# Varying a minibinder against ATP synthase subunit delta

The target was ATP synthase subunit delta from Carnobacteriaceae.

Target sequence: MKLDKHTVASRYAKAYYKLAEEHDTVEEAFDNMMDIRQIFADNPGLGLVLSDARLTLNQKRPIVENLMKNFPELMQNFVQMIFDYDRMNDMELIVDEFEKLYDYKNRTILAKVTTAVPLTDVQKERLAVSFAKKMDGKKVMFEEVVDSAILGGVIIEAEHQIFDGSIRLNLETLKKQIMK

Starting binder sequence: MSDAMYELFLYLYKAMGEDDDFSRDDIRRTIEERGGELTDEERQQLTSLAFFVLGMVKEMKAKARQ

Here is the predicted structure of the unmutated complex.
């Protein structure tokens, strides 16, 4: 049986997002996806025409080329691929799936940090930057809990996981980053 | 597309290519005269699509003259 259109749209969106990450152009890619969403919204039936089998490739190509002309090369290649695989009618769904990925990747993570002694605001900020690298570049906001009973070290609870840093190794690494 | 929408789109697309002065008013009139079997949604979709394609065709013809 044919793949579900939501599954197909998700695959295209993930592929484009990954490509944009590799080129460090995720923000530009987001803007391009919003722009193409608007074009299809302003021109109802565009996806239907471009995916209709009764129209020849020669009849469709000028329309697709005109659609692409004001976009960057990465976006042009992406739209060309959607056209080549006969998925132009799914464009709005592909944009929806891309937007979901974008929102997920840019969400702020709420983390509970437990230490034996209070952290300064500077130390919290440095810890947030360091931990954000571990969390795939997402922003992290810490709720500080001071609990001398942990004997020492830093315990971070985020996204239903616990990252238990021992005093000996992880504290030394964090102290170097924070104390500069 | 429905068969009726497809036939009318092809008629309009051919007219745009053959008549350098084909206009948005010509599109509206053609759809009014020939689109009786289309739903209101189909008429709206066809009108919007034909306007987009007309702009494209006019731009292509302008470039070809240069």
């Amino acid at each position: 049986m044919k793949l579900d259109k939501h599954t197909v749209a998700s695959r295209y969106a993930k592929a484009y997002y990954k490509l944009a990450e590799e080129h460090d152009t995720v923000e530009e890619a987001f803007d391009n996806m919003m722009d193409i969403r608007q074009i299809f919204a302003d021109n109802p039936g565009l996806g239907l025409v471009l995916s209709d089998a009764r129209l020849t490739l020669n009849q469709k190509r000028p329309i697709v080329e005109n659609l692409m002309k004001n976009f960057p090369e990465l976006m042009q290649n992406f739209v060309q691929m959607i056209f080549d695989y006969d998925r132009m009618n799914d464009m709005e769904l592909i944009v929806d799936e891309f937007e979901k990925l974008y929102d997920y990747k840019n969400r702020t993570i709420l983390a509970k940090v437990t230490t034996a002694v209070p952290l300064t605001d500077v130390q919290k900020e440095r810890l947030a930057v360091s931990f954000a690298k571990k969390m795939d570049g997402k922003k992290v906001m810490f709720e500080e809990v001071v609990d001398s009973a942990i004997l020492g070290g830093v315990i971070i609870e985020a996204e239903h996981q616990i990252f238990d840093g021992s005093i000996r190794l992880n504290l030394e690494t964090l102290k170097k980053q924070i104390m500069k | 597309m429905s068969d009726a929408m497809y036939e009318l789109f092809l008629y309009l697309y051919k007219a745009m290519g053959e008549d350098d002065d084909f206009s948005r008013d010509d599109i509206r009139r053609t759809i009014e005269e020939r689109g009786g079997e289309l739903t209101d949604e189909e008429r709206q979709q066809l009108t919007s699509l034909a306007f987009f394609v007309l702009g494209m065709v006019k731009e292509m013809k302008a470039k070809a003259r240069q």

All structures and binding effects described here were computed, not measured.

## Step 1

Changing the binder's M to Y at position 1, S to T at 48, L to A at 49 and M to A at 56 sent predicted binding sharply down. In the parent sequence, M1 lay against target V49 and D52, L49 against target L46 and V49, and M56 against target P62, I63 and N66. The variant could not be placed reliably, so no single change could be blamed.

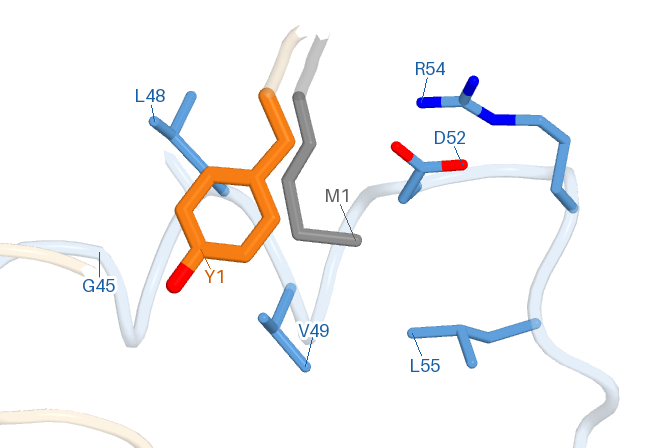
M to Y at position 1, overlaid on the parent's pose near target V49, D52 and R54, with the old side chain gray, the new one orange and target residues blue. Only one of the repeated predictions is pictured each time, with dashes for its possible hydrogen bonds; the description keeps to bonds found in a majority of the models.

## Step 2

The changes were Y to H at position 6, S to E at 48, L to E at 49 and M to G at 60. The predicted outcome was a decline in binding. Binder Y6 had touched target R54 and L55, and binder M60 target P62. No dependable pose emerged, but glutamate plausibly suited the nonpolar target L46 and V49 less well than leucine had.

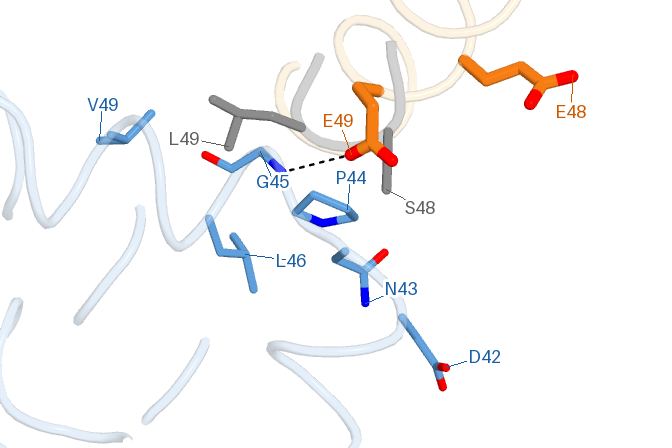
L to E at position 49 and S to E at 48, near target N43, P44, L46 and V49.

## Step 3

The variant with S to A at position 2 and M to F at 56 was predicted to bind far less tightly than the parent sequence. Binder S2 had only grazed target R54, whereas M56 rested on target P62, I63 and N66. A rigid ring may have fitted poorly there, though the pose was uncertain and neither change was tested alone.

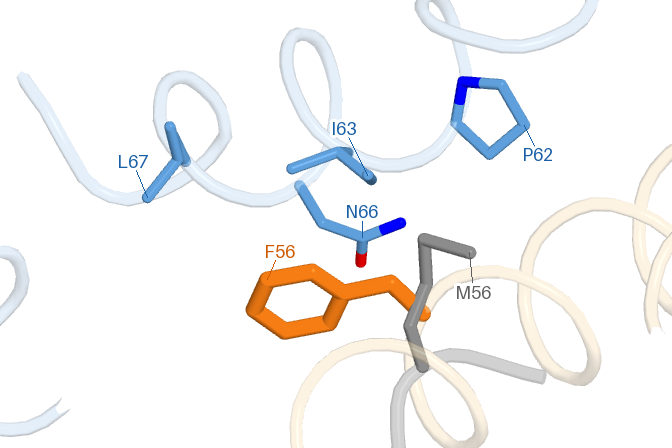
M to F at position 56, beside target P62, I63 and N66.

## Step 4

With F to W at position 52 and E to R at 59, predicted binding went up. The larger ring kept phenylalanine's contacts with target N43 and L46 and also reached I63, N66 and L67. Binder R59 still hydrogen-bonded to target N66, but a salt bridge to target K69 gave way to neighboring positive charges. The broader packing may have outweighed that repulsion. Both changes were carried forward.

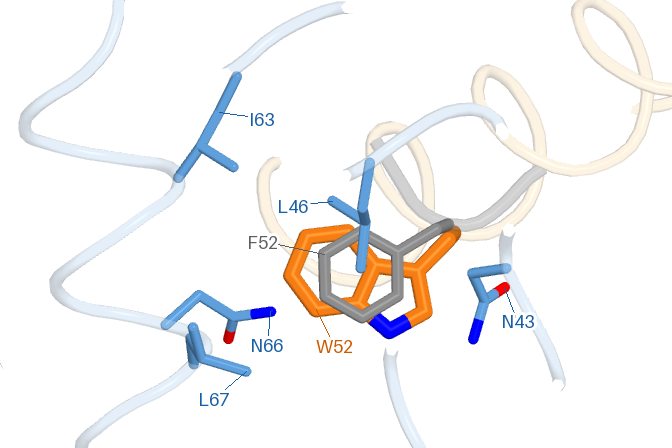
F to W at position 52, among target N43, L46, I63, N66 and L67.

## Step 5

Next came D to Y at position 3 and F to I at 9, and the result was a large decline in predicted binding. Binder D3 had formed a salt bridge with target R54, which neutral tyrosine cannot do, and binder F9 had leaned on target V49. Without a trustworthy pose, the cost of each change remained unclear.

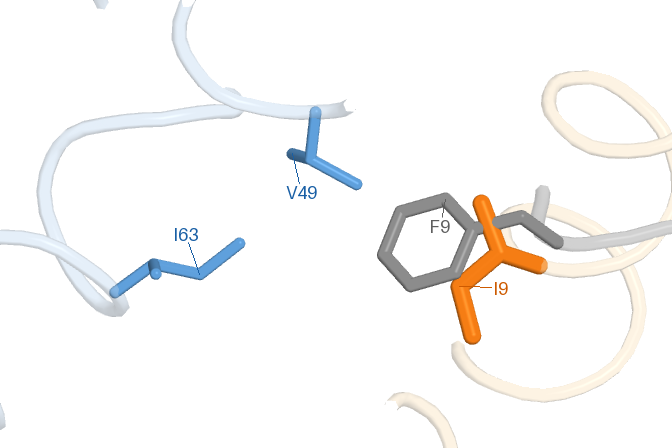
F to I at position 9, overlaid on the parent's pose near target V49 and I63.

## Step 6

The variant with L to V at position 49 was predicted to bind far more tightly than the parent sequence, and replaced it. Valine touched the same target residues as leucine, G45, L46 and V49, while binder S48 gained contact with target P44. These contacts hardly explained so large a gain. Perhaps the shorter side chain let the binder's third helix sit more comfortably.

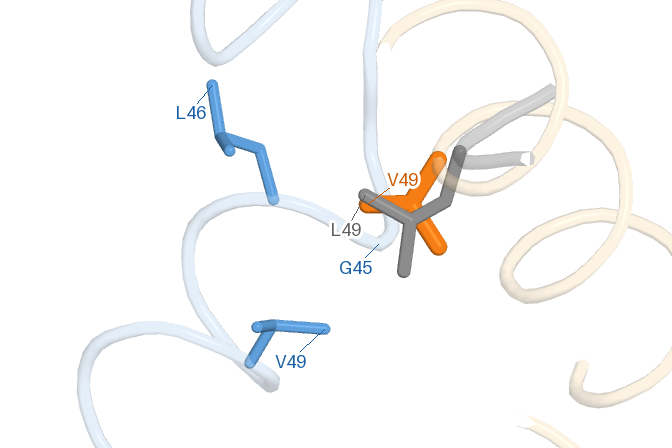
L to V at binder position 49, against target G45, L46 and V49.

## Step 7

When W to F at position 52 and G to P at 55 were applied, predicted binding fell steeply. Binder F52 kept all of tryptophan's partners, and position 55 made no lasting contact before or after. Elsewhere, binder Y13 lost its hydrogen bond to target Q59, and binder M5 left target L48. Proline lacks the backbone NH that a helix needs, so a distorted third helix was a likely but unproven cause.

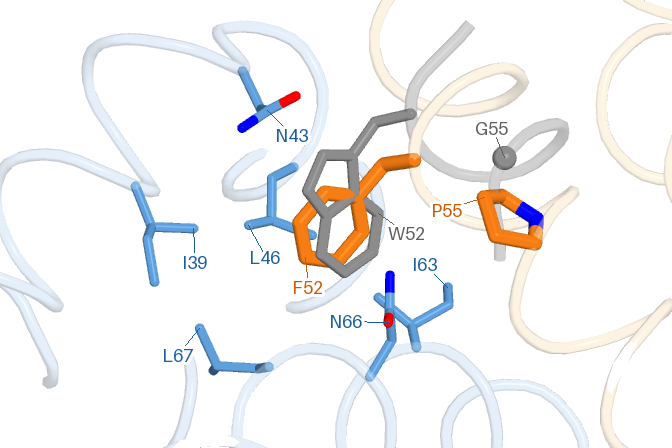
W to F at position 52 and G to P at 55, with target I39, L46, I63 and N66.

## Step 8

This step combined S to A at position 2, F to L at 9, Q to H at 45 and M to Q at 56. Computed binding declined greatly. Binder F9 had covered target V49 and L55, Q45 had met target P44 and L48, and M56 had lain over target P62 and I63. The variant had no reliable pose, leaving the loss unexplained.

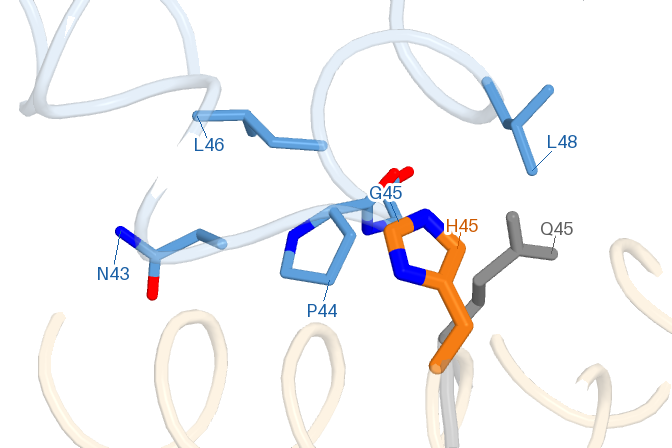
Q to H at position 45, overlaid on the parent's pose near target P44 and L48.

## Step 9

A variant carrying L to E at position 10, Y to F at 13, S to A at 48 and M to S at 60 was predicted to bind much more weakly than the parent sequence. Position 10 traded packing on target L55 for a hydrogen bond to target Q59, while F13, lacking a hydroxyl, lost the bond to that residue's backbone. The smaller A48 and S60 no longer held target P44 and P62. These losses probably added up.

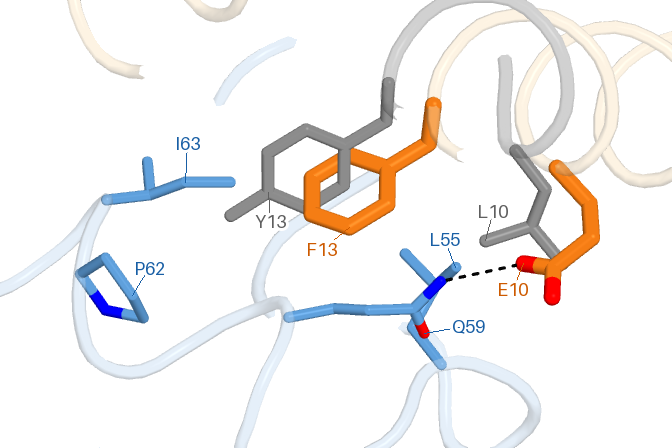
Y to F at position 13 and L to E at 10, near target L55, Q59 and I63.

## Step 10

Applying L to I at position 10 and M to L at 56 lowered predicted binding. Binder I10 still met target L55, and binder L56 still met target P62, I63 and N66, so the contacts offered no explanation. Differently branched side chains may have fitted the same surfaces less well.

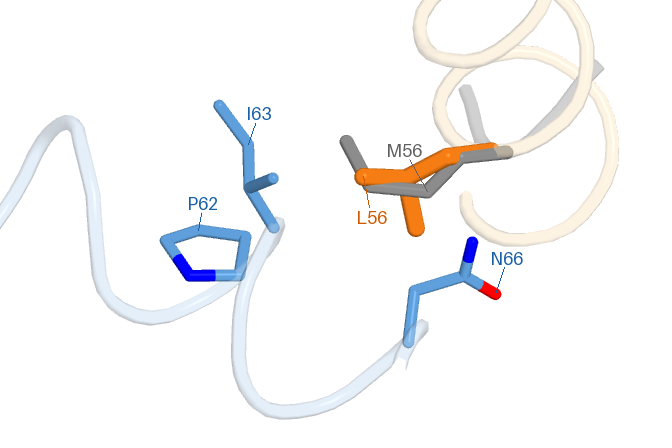
M to L at position 56, beside target P62, I63 and N66.

## Step 11

A single change was made, M to R at position 56, and the predicted outcome was a large decline in binding. Arginine formed a salt bridge with target E65, but both it and binder Y13 lost touch with target I63. A long, charged side chain apparently suited this partly nonpolar spot poorly, even with an opposite charge in reach.

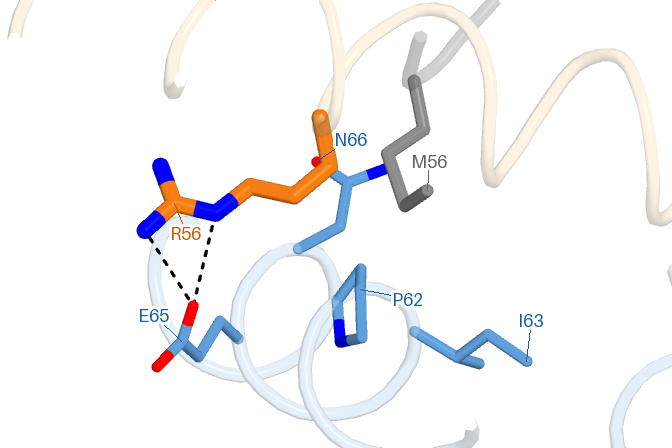
M to R at position 56, with target P62, I63, E65 and N66.

## Step 12

The variant with F to L at position 9, Q to K at 45, W to Y at 52 and M to G at 56 was predicted to bind more tightly than the parent sequence. Binder L9 kept target V49 but lost L55, and binder K45 added target G45. Binder Y52 retained tryptophan's partners, adding target I39 and a backbone hydrogen bond with target N66.

G56 scarcely reached the target, but binder V53 now touched target P62, and binder S48 exchanged packing on target P44 for a hydrogen bond to N43. Removing bulk may have let the helix resettle, although no change could be credited alone. All four were carried forward.

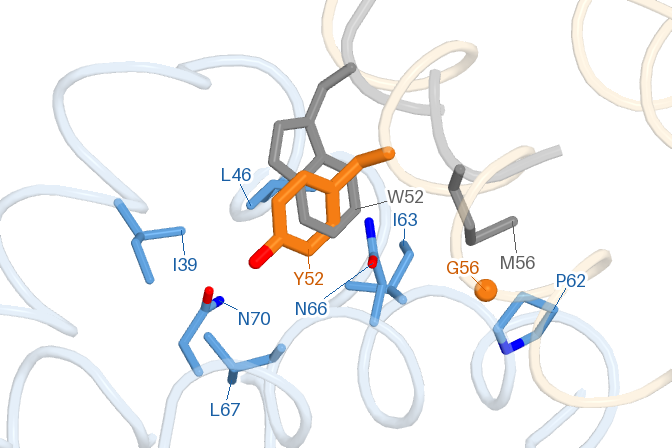
W to Y at position 52 and M to G at 56, near target I39, L46, P62, I63 and N66.

## Step 13

With M to Q at position 60, predicted binding went down. Methionine had spanned target R61, P62 and E65, whereas glutamine reached only E65, forming a hydrogen bond. Binder Y52 also lost target I63, and binder V53 lost target P62. The new polar bond seemingly did not repay the lost packing.

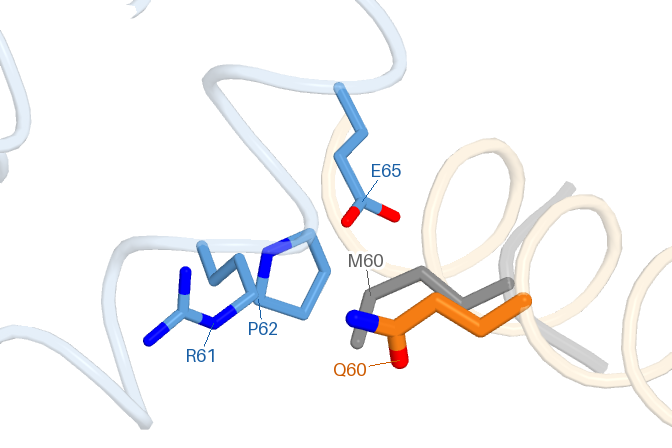
M to Q at position 60, beside target R61, P62 and E65.

## Step 14

The change was Y to E at position 52, and the outcome was a steep drop in predicted binding. Tyrosine had nestled among target I39, L46, I63 and L67. The variant could not be positioned with confidence, but replacing a ring with a negative charge probably made a poor match for those hydrophobic residues.

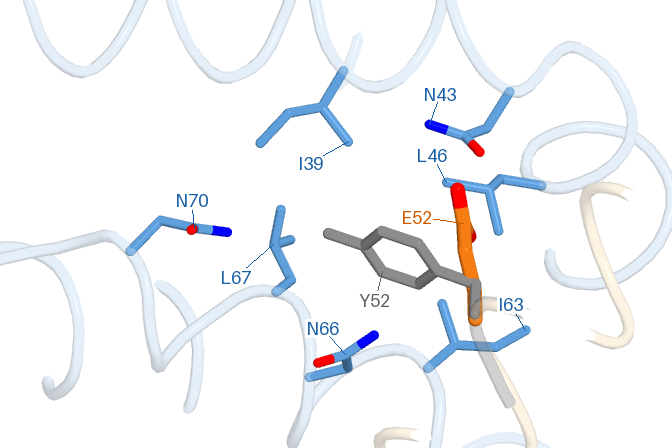
Y to E at position 52, overlaid on the parent's pose among target I39, L46, I63 and L67.

## Step 15

A variant with Y to Q at position 13, S to Y at 48, V to A at 49 and G to L at 56 was predicted to bind far less tightly than the parent sequence. Binder Y13 and S48 had hydrogen-bonded to target Q59 and N43, respectively, and binder V49 had covered target G45, L46 and V49. Lost contacts or added bulk could have been responsible, but no clear pose distinguished them.

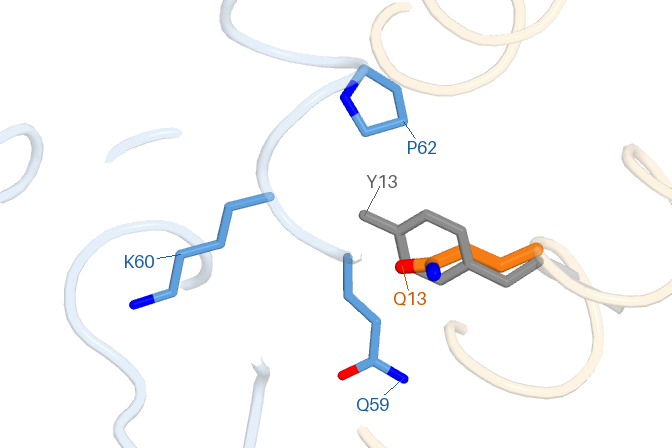
Y to Q at position 13, overlaid on the parent's pose near target Q59, K60 and P62.

## What the target wants from a binder

The best design came from step 12 and was predicted to bind far better than the starting binder, with a confidently modelled interface.

Final sequence: MSDAMYELLLYLYKAMGEDDDFSRDDIRRTIEERGGELTDEERQKLTSVAFYVLGGVKRMKAKARQ

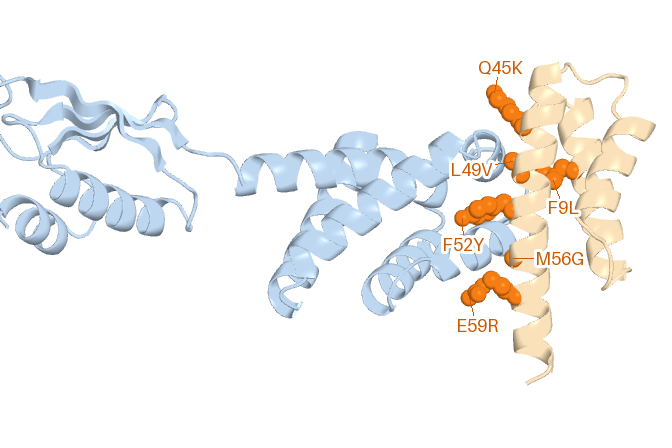
The final complex, with the target pale blue, the binder pale orange and side chains that differ from the start as orange spheres.

On the binder's third helix, the predictions favored an aromatic residue at position 52, among target I39, L46, I63 and L67, and a compact valine at 49 against target G45, L46 and V49. Methionine was preferred at 60, over target R61 and P62. Around this core, binder K45 lay on target P44 and L48, binder S48 hydrogen-bonded to target N43, and binder R59 and K63 formed salt bridges with target E65. Glycine served at 56, though it was only tried alongside other changes.

Nearer its N terminus, the best design kept M1, Y6 and L9 on the patch around target V49 and L55, an acidic D3 opposite target R54, and Y13 bonded to the backbone of target Q59. None of these positions was varied alone.

The predictions disfavored glutamate at binder position 52, arginine at 56 and glutamine at 60. Less directly, combined changes argued against proline within the third helix, alanine or glutamate at 49, and leucine or phenylalanine at 56.